Target: UPF0235 protein UZ18_ATM001000676, from Armatimonadota.

Target sequence: MKCEFDVKVVPKSSANKMEATEAGIKVWVTAPPVDGQANRAVVRLVADRLGVAPSRVEIVRGHVWKTKTLAVEGLSLEQAISALQGSSEREKGK

Starting nanobody, numbered sequentially along the chain: QVQLVESGGALVQPGGSLRLSCAASGRTSSIVAYRWYRQAPGKEREWVAYIQIRKQLNLYEDSVKGRFTISRDDARNTVYLQMNSLKPEDTAVYYCAAEPEYRGSDIDYWGQGTQVTVSS

Modelled complex:
Amino acid sequence: MKCEFDVKVVPKSSANKMEATEAGIKVWVTAPPVDGQANRAVVRLVADRLGVAPSRVEIVRGHVWKTKTLAVEGLSLEQAISALQGSSEREKGK
Amino acid sequence: QVQLVESGGALVQPGGSLRLSCAASGRTSSIVAYRWYRQAPGKEREWVAYIQIRKQLNLYEDSVKGRFTISRDDARNTVYLQMNSLKPEDTAVYYCAAEPEYRGSDIDYWGQGTQVTVSS
């Protein structure tokens, strides 16, 4: 299983977090956007948030832009969305 | 630089369906995502759905999950919102917004909106 999706990175933040928002998937990292520090922080945070090893997460596009394309091995896109918008299935009322 | 035109809004009965279209023209190659918003009279505009152009990542606001589907026709530069099981609460003007790839700017492109009315 493998998926790709874009994230919007906010460097120099007060906390490290990853959320699905109305503006897409956002990734906040405390690391500054210098010498690849923010990029390495993004990879580690995304891996932790999605429950995969860091070696399974790669920035494949946008290394110098705030919008980056990630490739993740070991998850489908549906599984990644489910992890970000909730940690368990819940039946919705009709 | 980018123009968005929504269409497909109509008066429908509860339980009905509509498909909204958002046709994009101009410098669309820089667009990375589209969003649908809606605004009912006297209420703040609220987010409805999100789609990434290059990837099939779709996100939805909780109240529309399972009923609404956002999709894209790349050949026509058009984004759709399929709305099923419509409720009176879905009555609003629906807006399409496009997010350019540019860094350092919060500028989105917006359409003029299309009216959806769900009523008996």

All structures and outcomes described here are computed predictions, and none has been measured in an experiment.

## Design 1: positions 52 and 103

The changes Q52->D + R103->Y underperformed the starting nanobody in silico. Q52, in CDR2, had rested against target D6 and hydrogen-bonded to its backbone, while R103 in CDR3 had no stable contact. The variant could not be placed reliably on the target. An aspartate beside target D6 may have been repelled, though the effects of the two changes were not separated. Neither was kept.

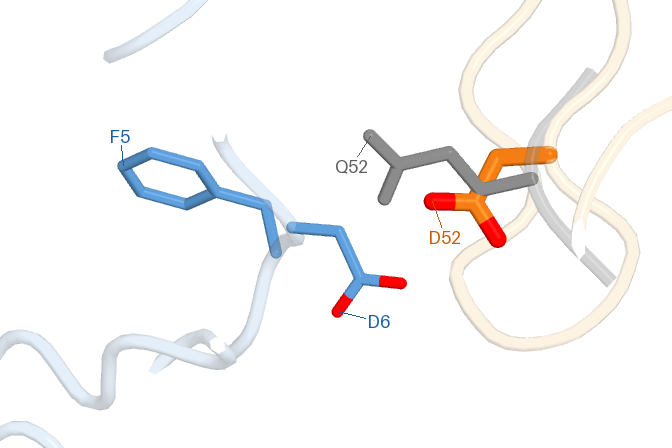
Q52->D beside target F5 and D6, with the old side chain in gray, the new one in orange and target residues in blue. Only one of the repeated predictions is pictured each time, with dashes for its possible hydrogen bonds; the description keeps to bonds found in a majority of the models.

## Design 2: position 104

G104->A was predicted to be neutral. This CDR3 position made no lasting contact with the target as either glycine or alanine, so the added methyl group apparently had nothing to engage or disturb. The starting nanobody remained the best design so far.

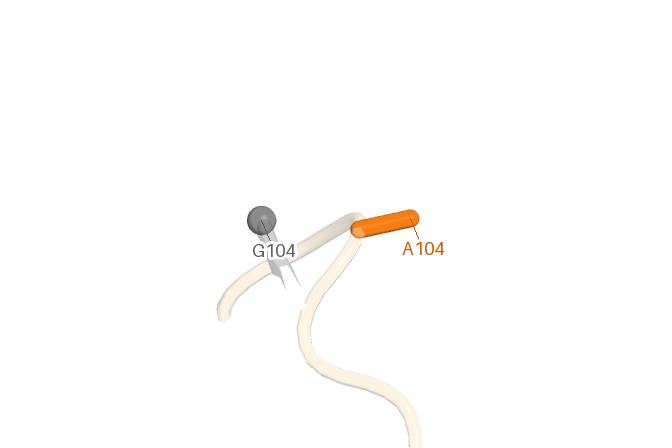
G104->A, with the old binder overlaid on the new pose and no target residue near enough to be drawn.

## Design 3: position 55

K55->H was predicted to strengthen binding greatly. The CDR2 lysine had lain against target E4 and F5, forming a salt bridge with E4. Histidine gave up that bridge but still touched both residues, and it added packing and a hydrogen bond to target D6. A compact polar ring seems to have suited this target strand better than a long, flexible cation. H55 was carried forward.

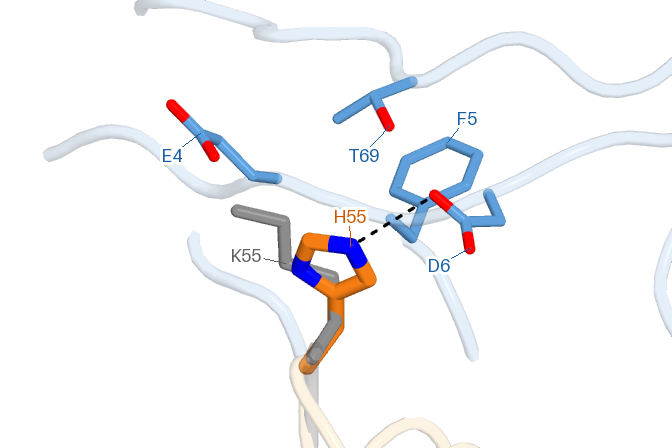
K55->H with target E4, F5, D6 and T69.

## Design 4: positions 57 and 59

L57->I + L59->I was far inferior by the score to the best design so far. In CDR2, I57 met the same hydrophobic target residues as the leucine: F5, I25, L77 and I81. I59 kept target A20 and Q85 but exchanged G24 for I25, and binder R35 gained contact with target E22.

These similar contacts do not explain so large a loss. Isoleucine branches closer to the backbone and may have fitted less comfortably at either position. Both leucines stayed.

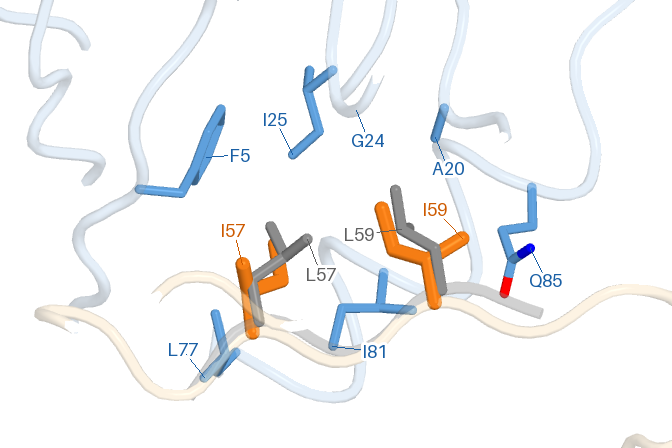
L57->I + L59->I among target F5, A20, G24, I25, L77, I81 and Q85.

## Design 5: position 56

With Q56->G, the nanobody outperformed the best design so far in silico. This CDR2 residue only grazed target L77 before and after the change, but nearby binder L59 gained packing against target I25. Glycine allows backbone angles that other residues resist, so it may have let the loop settle more closely onto the hydrophobic surface. G56 was kept alongside H55.

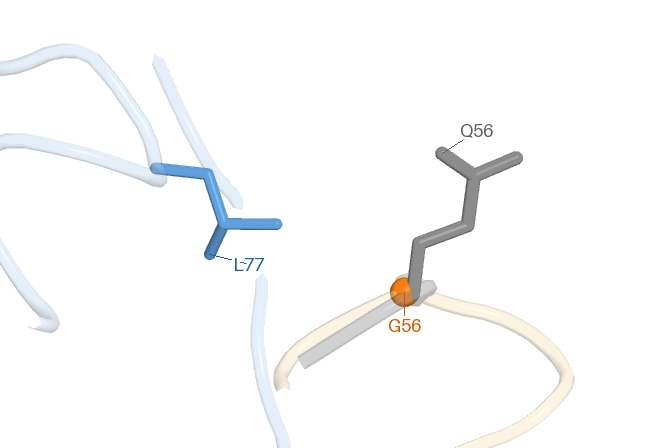
Q56->G near target L77.

## Design 6: position 32

V32->R was expected to leave affinity essentially unchanged. The CDR1 valine had no consistent contact, whereas arginine reached far enough to form a salt bridge with target D6 and lie against T67. The cost of desolvating and ordering a long charged side chain may have offset those interactions. The change was not adopted in this design round.

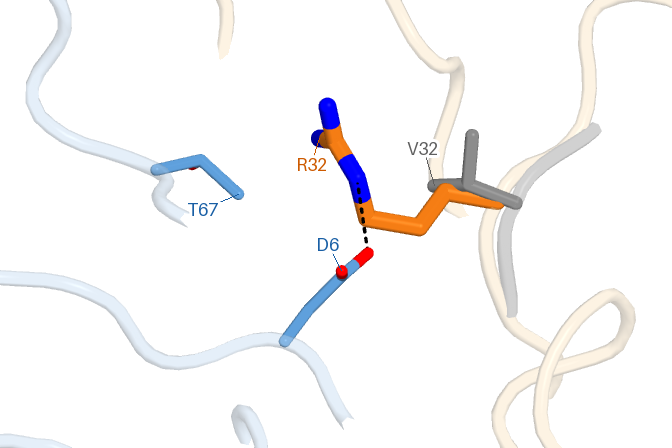
V32->R with target D6 and T67.

## Design 7: position 52

Q52->Y was predicted to be strongly deleterious and was discarded. Glutamine had packed against target D6 and hydrogen-bonded to its backbone; with tyrosine, no dependable binding arrangement emerged. The ring was probably too bulky for that approach to the strand. Together with the earlier aspartate variant, this suggested that the site favored glutamine's size and neutral amide.

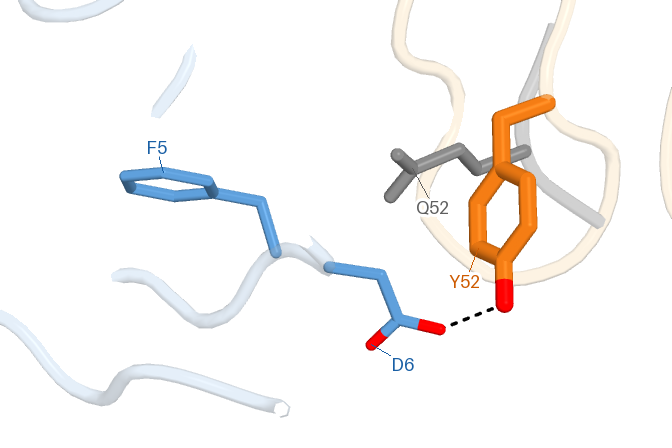
Q52->Y next to target F5 and D6.

## Design 8: positions 58 and 100

N58->T + P100->D performed about as well in silico as the best design so far. In CDR2, threonine brushed target I81 and Q85 just as asparagine had, and CDR3 position 100 still had no steady partner.

Elsewhere, binder R35 gained hydrogen bonds to the backbone of target E22 and A23, and binder D106 formed a salt bridge with target K8. Binder Y50 lost its contact with target A23. Gains and losses may have balanced, and the pair was not taken up.

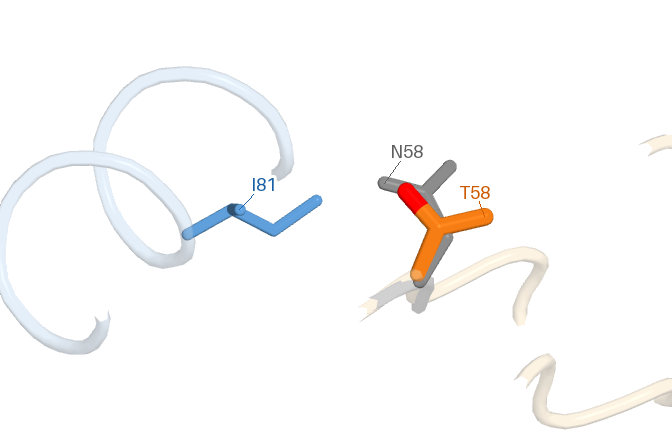
N58->T near target I81.

## Design 9: position 50

Y50->Q was predicted to weaken binding severely. The CDR2 tyrosine had covered target A23 and G24, and the glutamine variant had no convincing placement. Such small loop residues leave their backbone accessible to a broad, flat ring, which a flexible polar side chain probably could not replace. Y50 was retained.

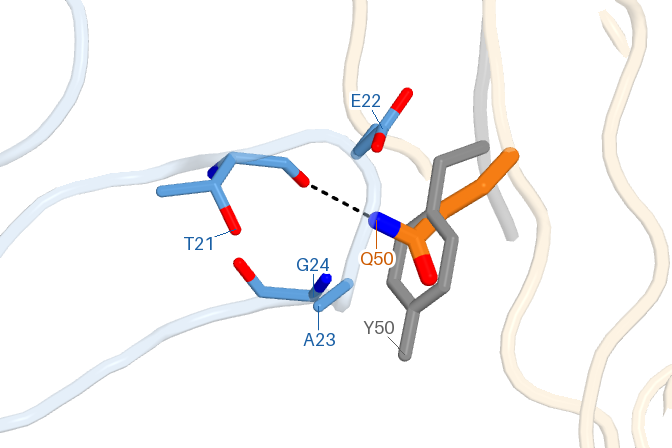
Y50->Q beside target T21, E22, A23 and G24.

## Design 10: positions 50 and 57

Y50->V + L57->K underperformed the best design so far by a wide margin in silico. Binder Y50 had contacted the target's A23 and G24, and binder L57 its F5, I25, L77 and I81. After the changes, the binding geometry was uncertain. Valine may have been too short to cover the loop, and lysine would bring a charge into a hydrophobic patch. Either could account for the result, and both were dropped.

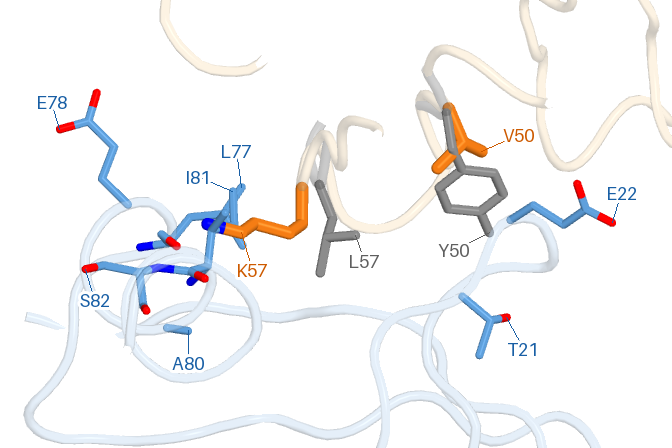
Y50->V + L57->K, overlaid on the earlier design's pose, with target residues including T21, E22, L77 and I81.

## Design 11: positions 50 and 99

Y50->R + E99->Y was expected to reduce affinity sharply and was set aside. It removed both the ring over target A23 and G24 and the CDR3 carboxylate paired with target K8, and no reliable complex was obtained. The result fitted a preference for an aromatic residue at binder position 50, but loss of the salt bridge could also have contributed.

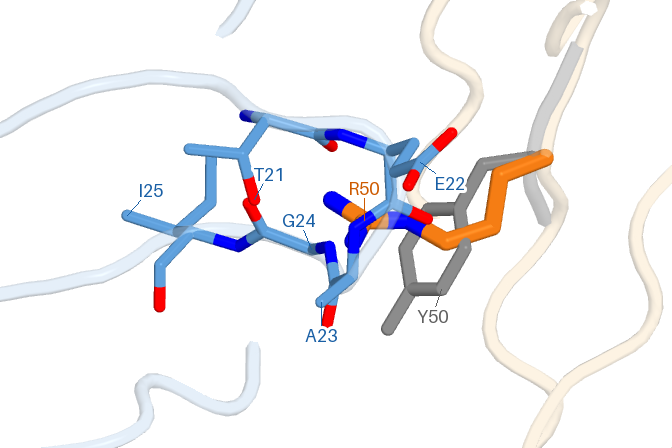
Y50->R, overlaid on the earlier design's pose, with target T21 through I25.

## Design 12: position 32

The predicted effect of V32->F was neutral. Unlike valine, phenylalanine reached target D6 and T67, and binder R54 also gained a salt bridge with target D6. As with arginine at this CDR1 position, additional contact alone did not give a better design. The best design so far still carried only K55->H + Q56->G.

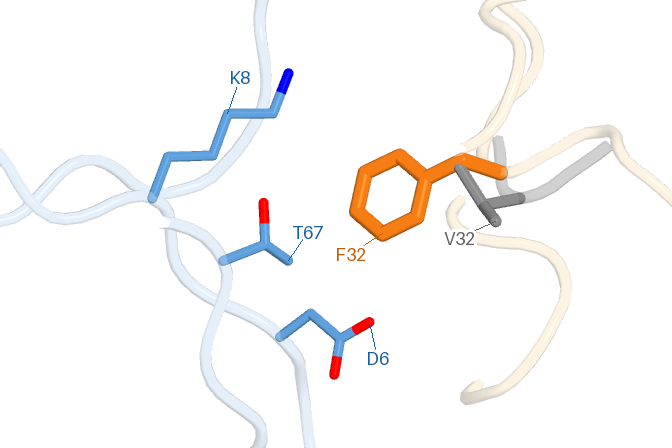
V32->F with target D6, K8 and T67.

## Design 13: position 56

G56->I was markedly inferior by the score. Despite its hydrophobic bulk, isoleucine only skimmed target L77, as glycine had. Binder R54 gained a salt bridge with target D6 and contact with R61, but binder L59 lost the packing on target I25 that had arrived with glycine.

The order of glycine, then glutamine, then isoleucine suggested that backbone freedom mattered here, since a beta-branched residue is the most restrictive of the three. G56 stayed.

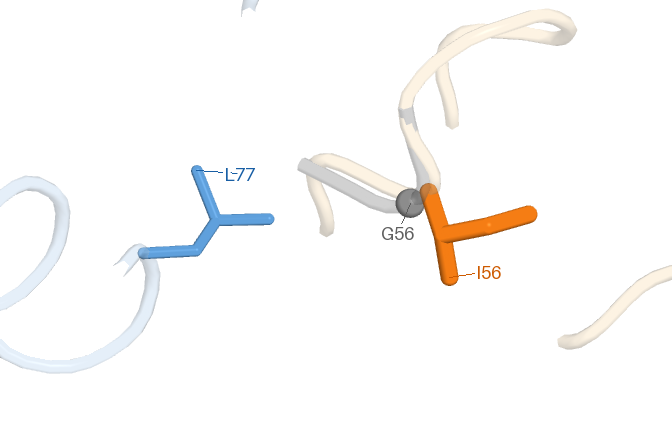
G56->I near target L77.

## Design 14: positions 32 and 100

V32->R + P100->D was expected to enhance affinity, and it became the best design so far. Where valine had lacked a partner, R32 again formed a salt bridge with target D6 and touched T67. D100, like the proline before it, made no stable contact. However, binder R35 gained a hydrogen bond to the backbone of target E22 and packing on A23, while binder D106 paired with target K8.

V32->R had been neutral alone, as had P100->D combined with N58->T. Replacing the proline may have let CDR3 and its neighbors adjust, with a net benefit when R32 was also present. Both changes were carried forward.

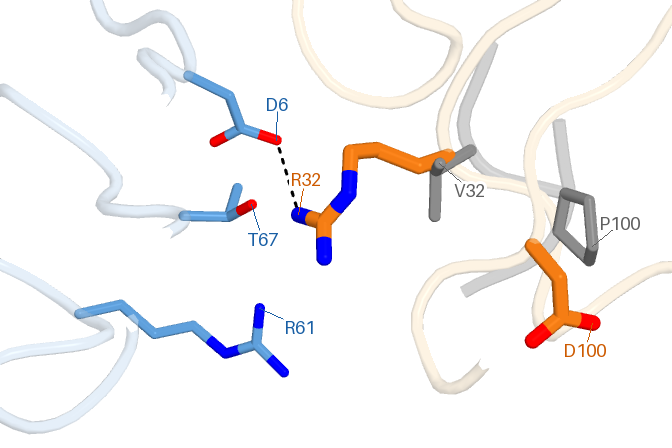
V32->R + P100->D with target D6, R61 and T67.

## Design 15: positions 57 and 58

A large loss of binding strength was predicted for L57->V + N58->I. Valine kept only target I25, losing the leucine's contacts with F5, L77 and I81, while I58 remained as marginal to target I81 and Q85 as asparagine had been. Binder R35 and Y50 both lost target A23, binder L59 traded target I25 for I81, and binder W47 picked up target T21.

An underfilled hydrophobic patch was a likely cause, although the valine was not tried alone. Neither change was retained.

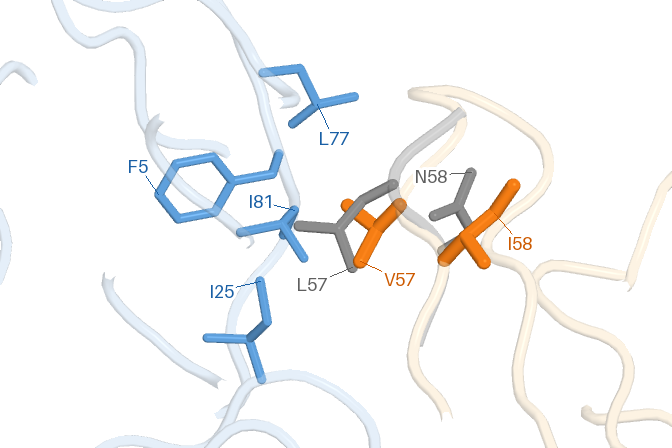
L57->V + N58->I with target F5, I25, L77 and I81.

## Design 16: positions 50 and 102

Y50->F + Y102->E underperformed in silico and was not kept. Phenylalanine preserved the packing over target A23 and G24. In CDR3, Y102 had lightly touched target R61, but E102 found no lasting contact despite its complementary charge, and binder E101 lost its salt bridge with that arginine. The contacts pointed toward a disturbance in CDR3, though a cost from removing the Y50 hydroxyl could not be excluded.

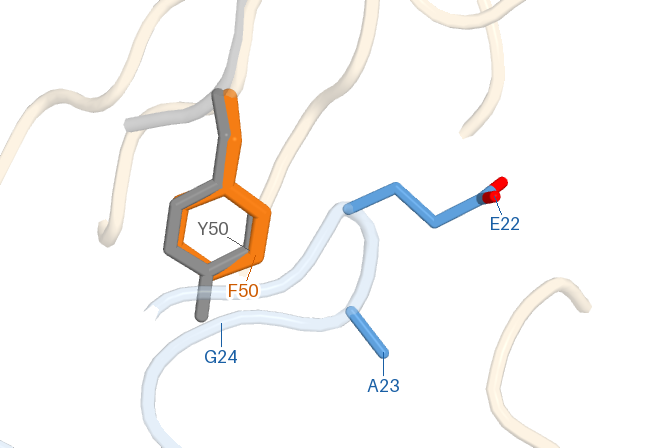
Y50->F beside target E22, A23 and G24.

## Design 17: position 57

L57->Y was predicted to be highly deleterious. Tyrosine kept the contacts with target F5, I25, L77 and I81 and added hydrogen bonds to the backbone of target D6 and I25. However, packing was lost between binder H55 and target D6, binder L59 and target I25, and binder D106 and target A23. The larger ring may have displaced its neighbors, costing more than the hydrogen bonds returned. L57 was retained.

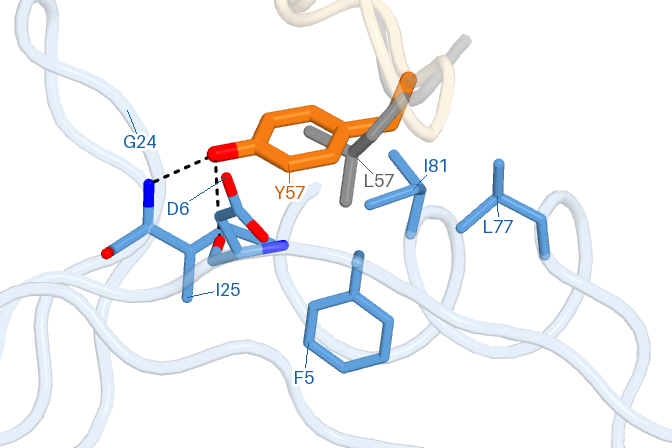
L57->Y among target F5, D6, G24, I25, L77 and I81.

## The best design overall

Design 14, carrying V32->R + K55->H + Q56->G + P100->D, was the best of the series. It was far superior to the starting nanobody by the score, and its interface was predicted with confidence.

Final sequence: QVQLVESGGALVQPGGSLRLSCAASGRTSSIRAYRWYRQAPGKEREWVAYIQIRHGLNLYEDSVKGRFTISRDDARNTVYLQMNSLKPEDTAVYYCAAEDEYRGSDIDYWGQGTQVTVSS

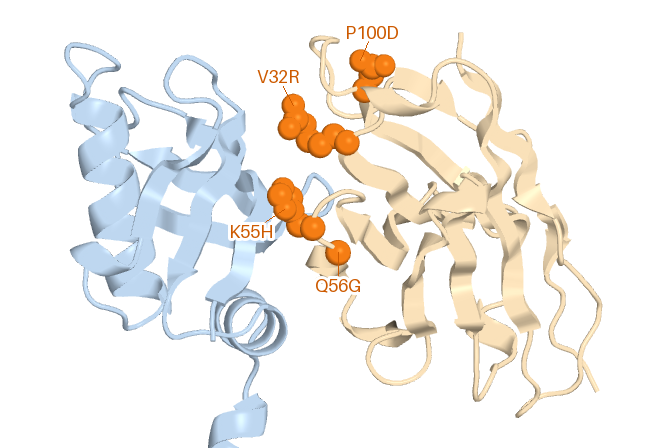
The whole final complex, with the target in pale blue, the binder in pale orange and side chains that differ from the start as orange spheres.

## What this target wants from a binder

The predictions favored an interface centered on CDR2. Binder position 57 did best as leucine against target F5, I25, L77 and I81, with binder L59 covering target A20, G24, I25 and Q85. Along the target strand from E4 to D6, the preferred residues were glutamine at 52 and histidine at 55, both combining packing with hydrogen bonding. Glycine was favored at 56, probably for its flexibility. Tyrosine at 50 suited target A23 and G24, and only designs with an aromatic ring there kept a reliable pose.

Polar contacts surrounded this center. Binder E99 and D106 paired with target K8, binder E101 with target R61, and binder R32 with target D6; the gain with R32 appeared only alongside binder D100. Binder R35, Y37 and W47 met target E22, and binder Y60 and K65 met target Q85, though these positions were never varied. Also unexplored were the like charges between binder R35 and target K8 and between binder R54 and target R61.

The predictions argued against tyrosine at binder positions 52 or 57, glutamine at 50 and isoleucine at 56. With less certainty, because they came in pairs, they also disfavored aspartate at 52, valine or arginine at 50, beta-branched or positively charged residues at 57, isoleucine at 59, and changes that broke the CDR3 salt bridges. Extra contacts alone were a poor guide: the favored designs preserved the fit of the binder's Y50, Q52, L57 and L59 and improved the interface around them.